The target was minor tail protein.

Target sequence: MTTVKQHKRSYANYLGSLGGTPEEPKNTVAPSITGTAQVGGTLTSNGGTWTGRPTPNLSRVWSAGGVVIVGATGLTYDPIVGDIGKTITVSVTGYSHEGRVTVTSIATTAVIGAE

Starting minibinder sequence: QSLSFSSDMMELLKKENPELYNKIVKIFDEYEDPIIAEKKLEELLKEYGLYDKINPRGVFEYMAYYL

This is the structural model for those sequences.
């Protein structure tokens, strides 16, 4: 049990008292991927731009060839040999108590082998 | 406000400046009063030269709602 969780009711009451119109998460600039689609390279997720009240939290999952890569949820992904010939996407979910929206990036080029 | 915030910033901060990240977590651990906690957060961000780069309200929301 973390002490942050211990204070959550106090913090949530405070944030609610500040007013403002609740708003569902909305993606206004799509997620994207930068970096080299190559074994030994690193791909970096950019989560895009999001609106919402409260500010949405972002989570992500990486996919190879349209298939989710189990456990690949970090800001970066390092392609593996099994990815050779597949494209990589990242699906970013913006969520809050007001809703949840998932947007998938444009795919990378096909992963190539290490130089 | 116009200052940006994304929870990706917090994940990046944890990786790139774990000392600052841990100090932020400690504020929310030590202070039940949200007004005091937010003020301490603002002071900490100023100390690191980030007060005008990262929206403190976004950080507070992240810690309160999502962590």
């Amino acid at each position: 049990m973390t002490t942050v969780k211990q204070h959550k009711r106090s913090y949530a009451n405070y944030l609610g008292s500040l007013g403002g119109t609740p708003e569902e998460p909305k993606n206004t600039v799509a997620p994207s991927i930068t970096g080299t689609a190559q074994v030994g390279g690193t791909l970096t997720s950019n989560g895009g731009t999001w609106t919402g009240r409260p500010t949405p939290n972002l989570s992500r999952v990486w996919s190879a060839g349209g298939v989710v890569i189990v456990g690949a949820t970090g800001l970066t992904y390092d392609p593996i040999v099994g990815d050779i010939g597949k494209t990589i996407t990242v699906s970013v979910t913006g969520y809050s108590h007001e809703g949840r929206v998932t947007v998938t990036s444009i795919a990378t080029t096909a992963v190539i082998g290490a130089e | 406000q116009s200052l940006s915030f994304s929870s990706d910033m917090m994940e990046l901060l944890k990786k790139e400046n774990p000392e600052l990240y841990n100090k932020i977590v400690k504020i929310f651990d030590e202070y039940e009063d949200p007004i005091i906690a937010e003020k301490k957060l603002e002071e900490l961000l100023k100390e690191y030269g980030l007060y005008d780069k990262i929206n403190p309200r976004g950080v507070f929301e992240y810690m309160a709602y999502y962590l």

All structures and outcomes described here were predicted computationally, not measured by experiment.

The first design carried Asp29→His in the binder and ranked about level with the start. Aspartate had hydrogen-bonded to target Thr3, whereas histidine lay against target Val4, apparently an even trade. The starting sequence remained the template, the best design so far.

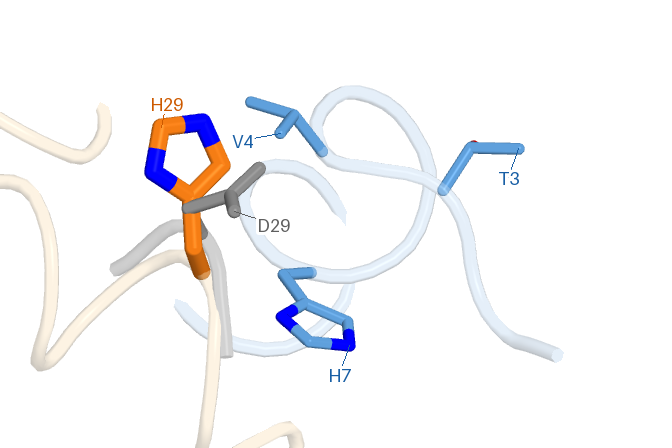
Asp29→His, with the old side chain gray, the new one orange, and target Thr3, Val4 and His7 blue. Here and below, any dashes link polar atoms that lie close in one sampled model; the text goes by what most predictions agree on, which may be fewer bonds.

Tyr62→Trp, in the binder's fourth helix, was predicted to stabilize the complex. Tyrosine had rested against target Asn57, while tryptophan hydrogen-bonded to it. That bond may have outweighed one lost between binder Glu38 and target Tyr14. This design became the template.

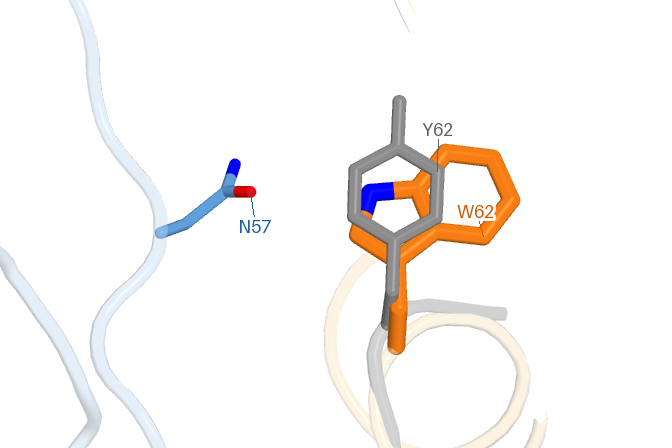
Tyr62→Trp beside target Asn57.

Phe5→His/Ile35→Met/Glu38→Ile was strongly disfavored by the calculation. Of the original residues, only Ile35 had made substantial contact, with target Tyr14. No reliable binding arrangement emerged, so the cause stayed unclear.

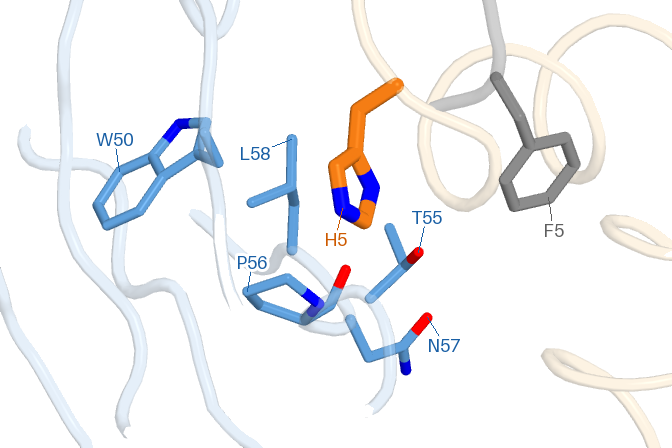
Phe5→His, overlaid on the earlier pose, near target Trp50, Thr55 and Asn57.

Asp29→Leu/Phe60→Gln/Glu61→His/Tyr65→Val ranked far lower and could not be placed with confidence. Binder Phe60 and Tyr65 had both covered target Leu15, and binder Glu61 had hydrogen-bonded to target Thr55. Removing both rings and that polar anchor plausibly hurt, though no substitution was isolated.

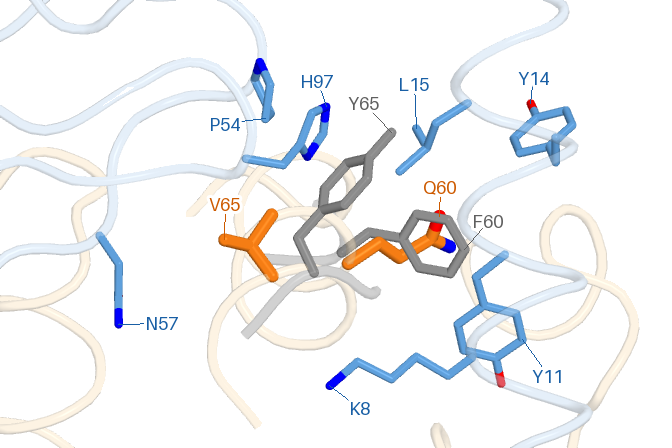
Tyr65→Val/Phe60→Gln on the earlier pose, with target Tyr11, Tyr14, Leu15 and Pro54.

Ile35→Leu, in the third helix, was computed to be roughly neutral. Both side chains lay against target Tyr14, suggesting that either isomer supplied the same nonpolar contact.

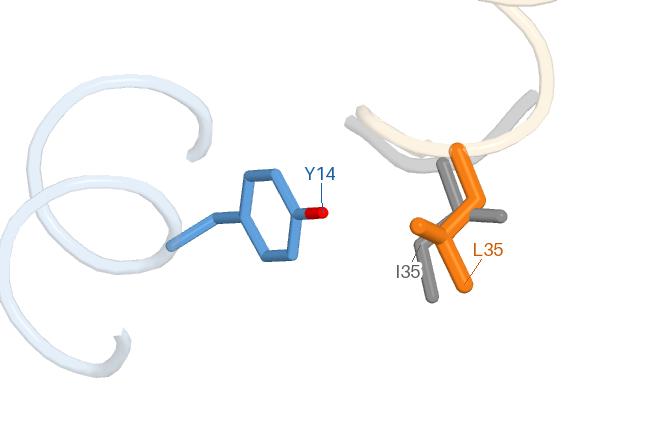
Ile35→Leu beside target Tyr14.

With Asp8→Trp/Phe28→Asp/Asp29→Leu, the design was predicted to bind much more weakly, and its position was uncertain. Binder Asp8 had formed a salt bridge with target Arg60, and binder Phe28 had nestled among target Val4, Lys8 and Tyr11. Breaking an ion pair or putting charge among these packed side chains could each have been costly.

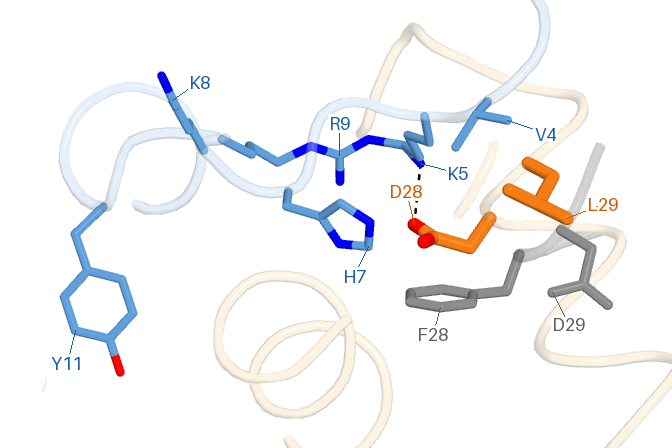
Phe28→Asp/Asp29→Leu near target Val4, His7, Lys8 and Tyr11.

Glu11→Ser/Glu38→Arg/Phe60→Met/Tyr66→His was computed to be highly unfavorable, yielding no dependable complex. Serine could not replace the salt bridge from binder Glu11 to target Arg60, and histidine offered less surface than binder Tyr66 to target Pro56 and Asn57. Either might have contributed.

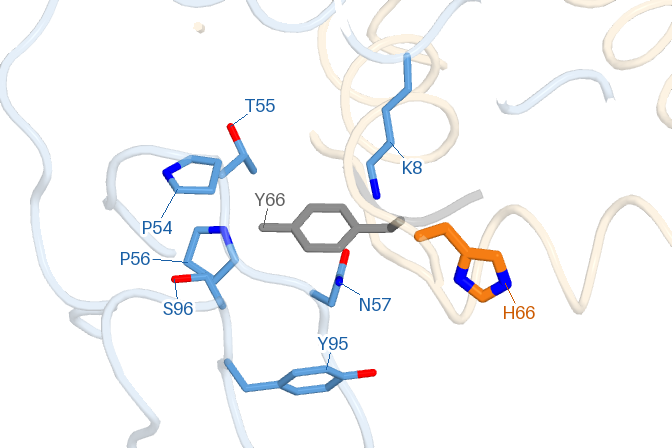
Tyr66→His near target Thr55, Pro56, Asn57 and Ser96.

Asp29→His/Phe60→Met/Met63→Phe ranked higher. Binder Met63 had only grazed the target, but phenylalanine reached Val4, His7, Lys8 and Tyr11 along the target helix. Binder Met60 kept the contact with target Tyr11 while giving up Tyr14 and Leu15. The new ring was a plausible source of the gain, although it was never tested alone. All three substitutions entered the template.

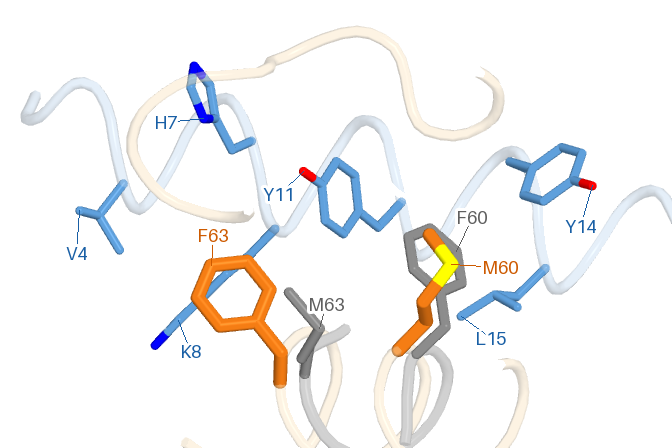
Phe60→Met/Met63→Phe with target Val4, His7, Lys8, Tyr11, Tyr14 and Leu15.

Glu30→Phe/Glu32→Asp/Asp33→Gly, around the loop after the second helix, was predicted to destabilize the complex greatly. Binder Glu32 had engaged target His7 and Ser10, but none of the replacements held a lasting contact. Farther away, binder Glu11 lost its salt bridge to target Arg60, suggesting that the altered loop shifted the whole binder.

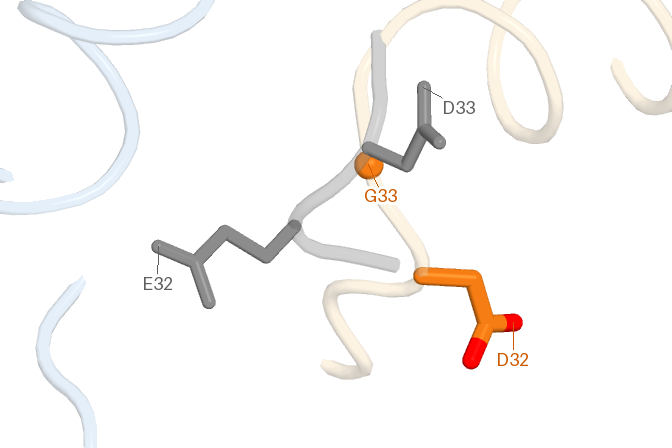
Glu32→Asp/Asp33→Gly, with the old binder overlaid on the new pose and no target residue near enough to draw.

Glu11→Trp/Glu38→Gly/Arg57→Lys was heavily disfavored by the calculation, which found no trustworthy pose. The original side chains had provided, respectively, the salt bridge to target Arg60, a hydrogen bond to target Tyr14, and packing against target Leu15 and Leu18. Their separate contributions could not be resolved.

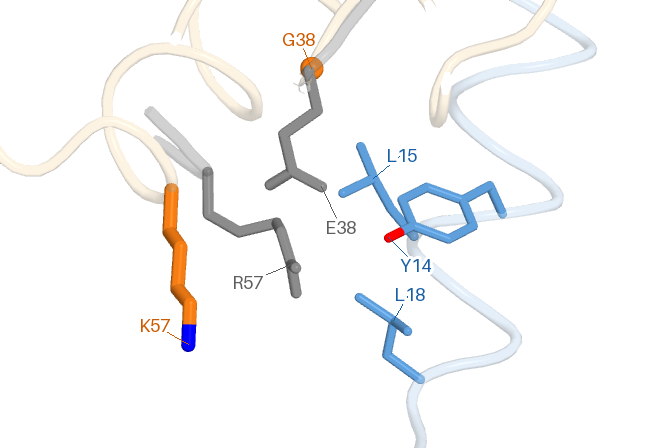
Arg57→Lys/Glu38→Gly on the earlier pose, near target Tyr14, Leu15 and Leu18.

Asp8→His/Glu32→Gln/Arg57→Gly/Tyr65→Phe ranked far below the template, with its placement unresolved. Phenylalanine preserved the ring that had faced target Ala12, Pro54 and His97. However, the design lost an acidic partner for target Arg60 and the long side chain covering target Leu15 and Leu18, both possible causes.

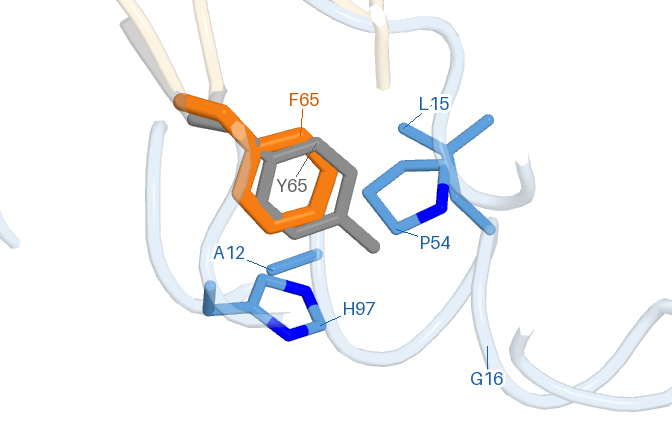
Tyr65→Phe on the earlier pose, among target Ala12, Leu15, Pro54 and His97.

Glu32→Lys/Ala37→Leu/Met60→Leu was predicted to bind far more weakly. Binder Leu37 still met target Tyr11, and binder Leu60 added contacts with target Tyr14 and Leu15. Yet the backbone hydrogen bond from binder position 32 to target Ser10 vanished, as did the bonds from binder Ser7 and Glu11 to target Leu58 and Arg60. Extra nonpolar contact apparently could not repay those polar losses.

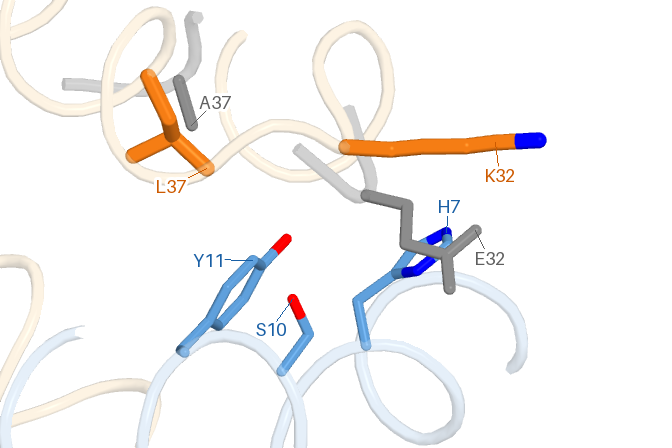
Glu32→Lys/Ala37→Leu near target His7, Ser10 and Tyr11.

Tyr31→Thr, in the binder loop, was computed to be unfavorable. Its hydrogen bond to target Tyr11 survived, being made by the backbone. The losses were distant, again at binder Ser7 and Glu11, and the local contacts did not explain them.

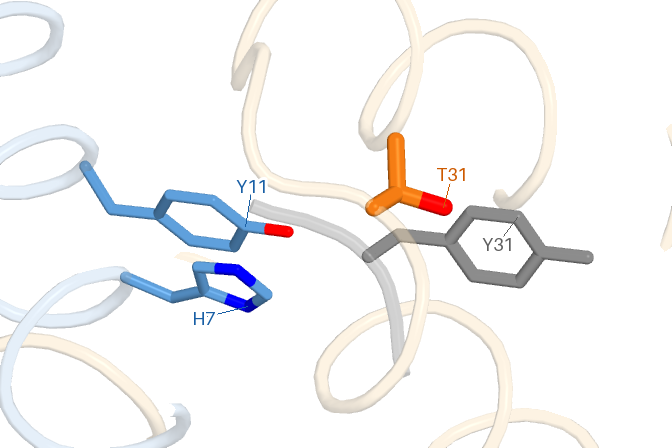
Tyr31→Thr beside target His7 and Tyr11.

Tyr66→Val was predicted to destabilize the complex severely, leaving no credible pose. Tyrosine had hydrogen-bonded to the backbone of target Thr55 and lain across target Pro56, Asn57 and Ser96. Valine, short and without a hydroxyl, presumably could do neither job.

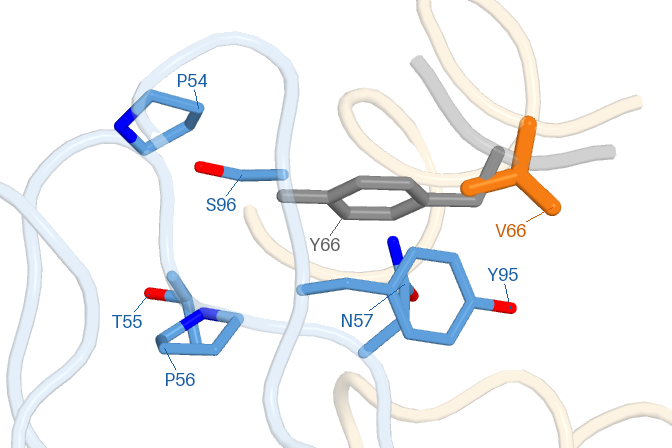
Tyr66→Val with target Thr55, Pro56, Asn57 and Ser96.

Glu38→Met left the ranking essentially unchanged and was not kept. Glutamate's hydrogen bond to target Tyr14 gave way to a glancing contact, suggesting that this bond was worth little.

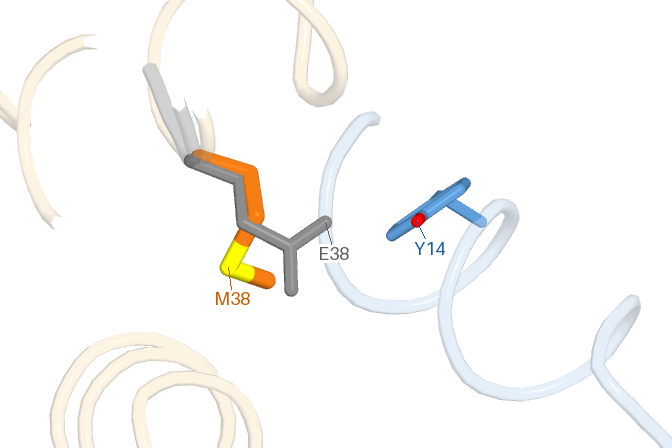
Glu38→Met beside target Tyr14.

Leu3→Ser/Tyr31→Thr/Glu38→Leu/Leu67→Gln was predicted to bind more tightly and became the template. Binder Leu38 replaced the hydrogen bond to target Tyr14 with nonpolar packing, which suits an aromatic ring. The backbone of binder Thr31 now bonded to target His7 as well as Tyr11. Binder position 3 still made no consistent contact, and position 67 kept its backbone bond to target Lys8. Since Tyr31→Thr alone had been disfavored, its companions seemed to offset or alter its effect, but none could be credited individually.

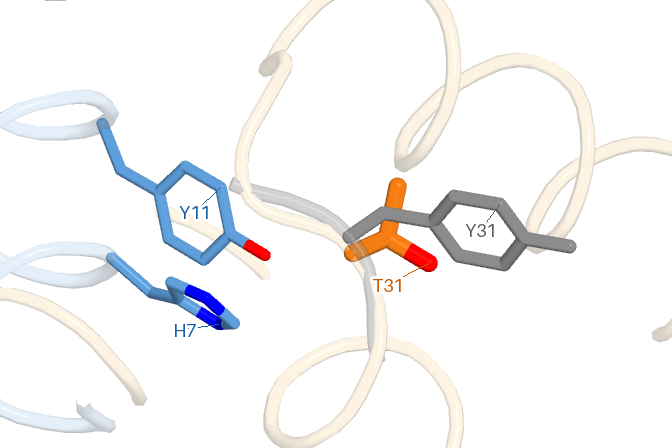
Tyr31→Thr with target His7 and Tyr11.

Met60→Glu was computed to be very unfavorable, and the binder could no longer be positioned reliably. Methionine had lain against target Tyr11 and Leu15. A carboxylate there would probably have had to shed water without finding a compensating charge.

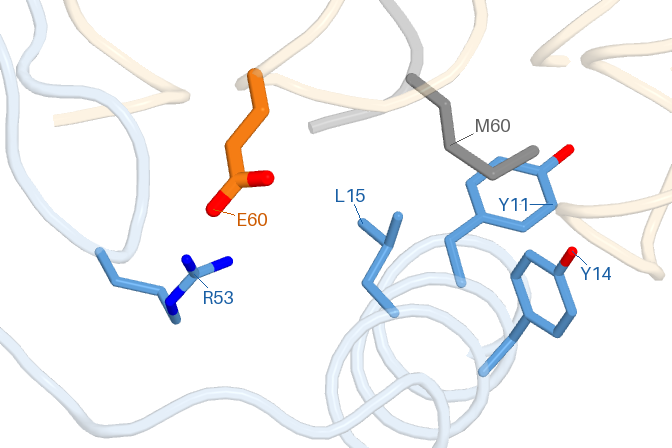
Met60→Glu on the earlier pose, near target Tyr11, Tyr14, Leu15 and Arg53.

The best design overall carried Leu3→Ser/Asp29→His/Tyr31→Thr/Glu38→Leu/Phe60→Met/Tyr62→Trp/Met63→Phe/Leu67→Gln. It ranked far higher than the start, with a confidently predicted interface.

Final sequence: QSSSFSSDMMELLKKENPELYNKIVKIFHETEDPIIALKKLEELLKEYGLYDKINPRGVMEWFAYYQ

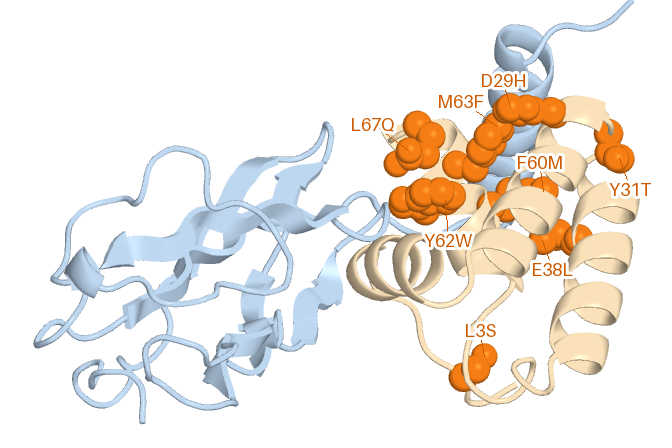
The final complex, with the target pale blue, the binder pale orange, and side chains differing from the start as orange spheres.

Taken together, the predictions favored a binder that covered the target helix from Val4 to Leu18 with largely nonpolar surface. The binder supplied aromatic rings at positions 28 and 63, an uncharged, hydrophobic side chain at 60, and the long chain of Arg57. Its positions 35 and 38, beside target Tyr14, were more tolerant. Toward target residues 54 to 57, the preferred binder presented Glu61, Trp62, Tyr65 and Tyr66, with single substitutions directly supporting the tryptophan and Tyr66. It also kept Ser7 hydrogen-bonded to target Asn57 and Leu58, and the acidic Asp8 and Glu11 paired with target Arg60.

The predictions argued against a negative charge at binder position 60 and a small aliphatic residue at 66. Less directly, because those substitutions came in groups, they also argued against removing the acids at binder positions 8 and 11 or disturbing the binder loop around Glu32.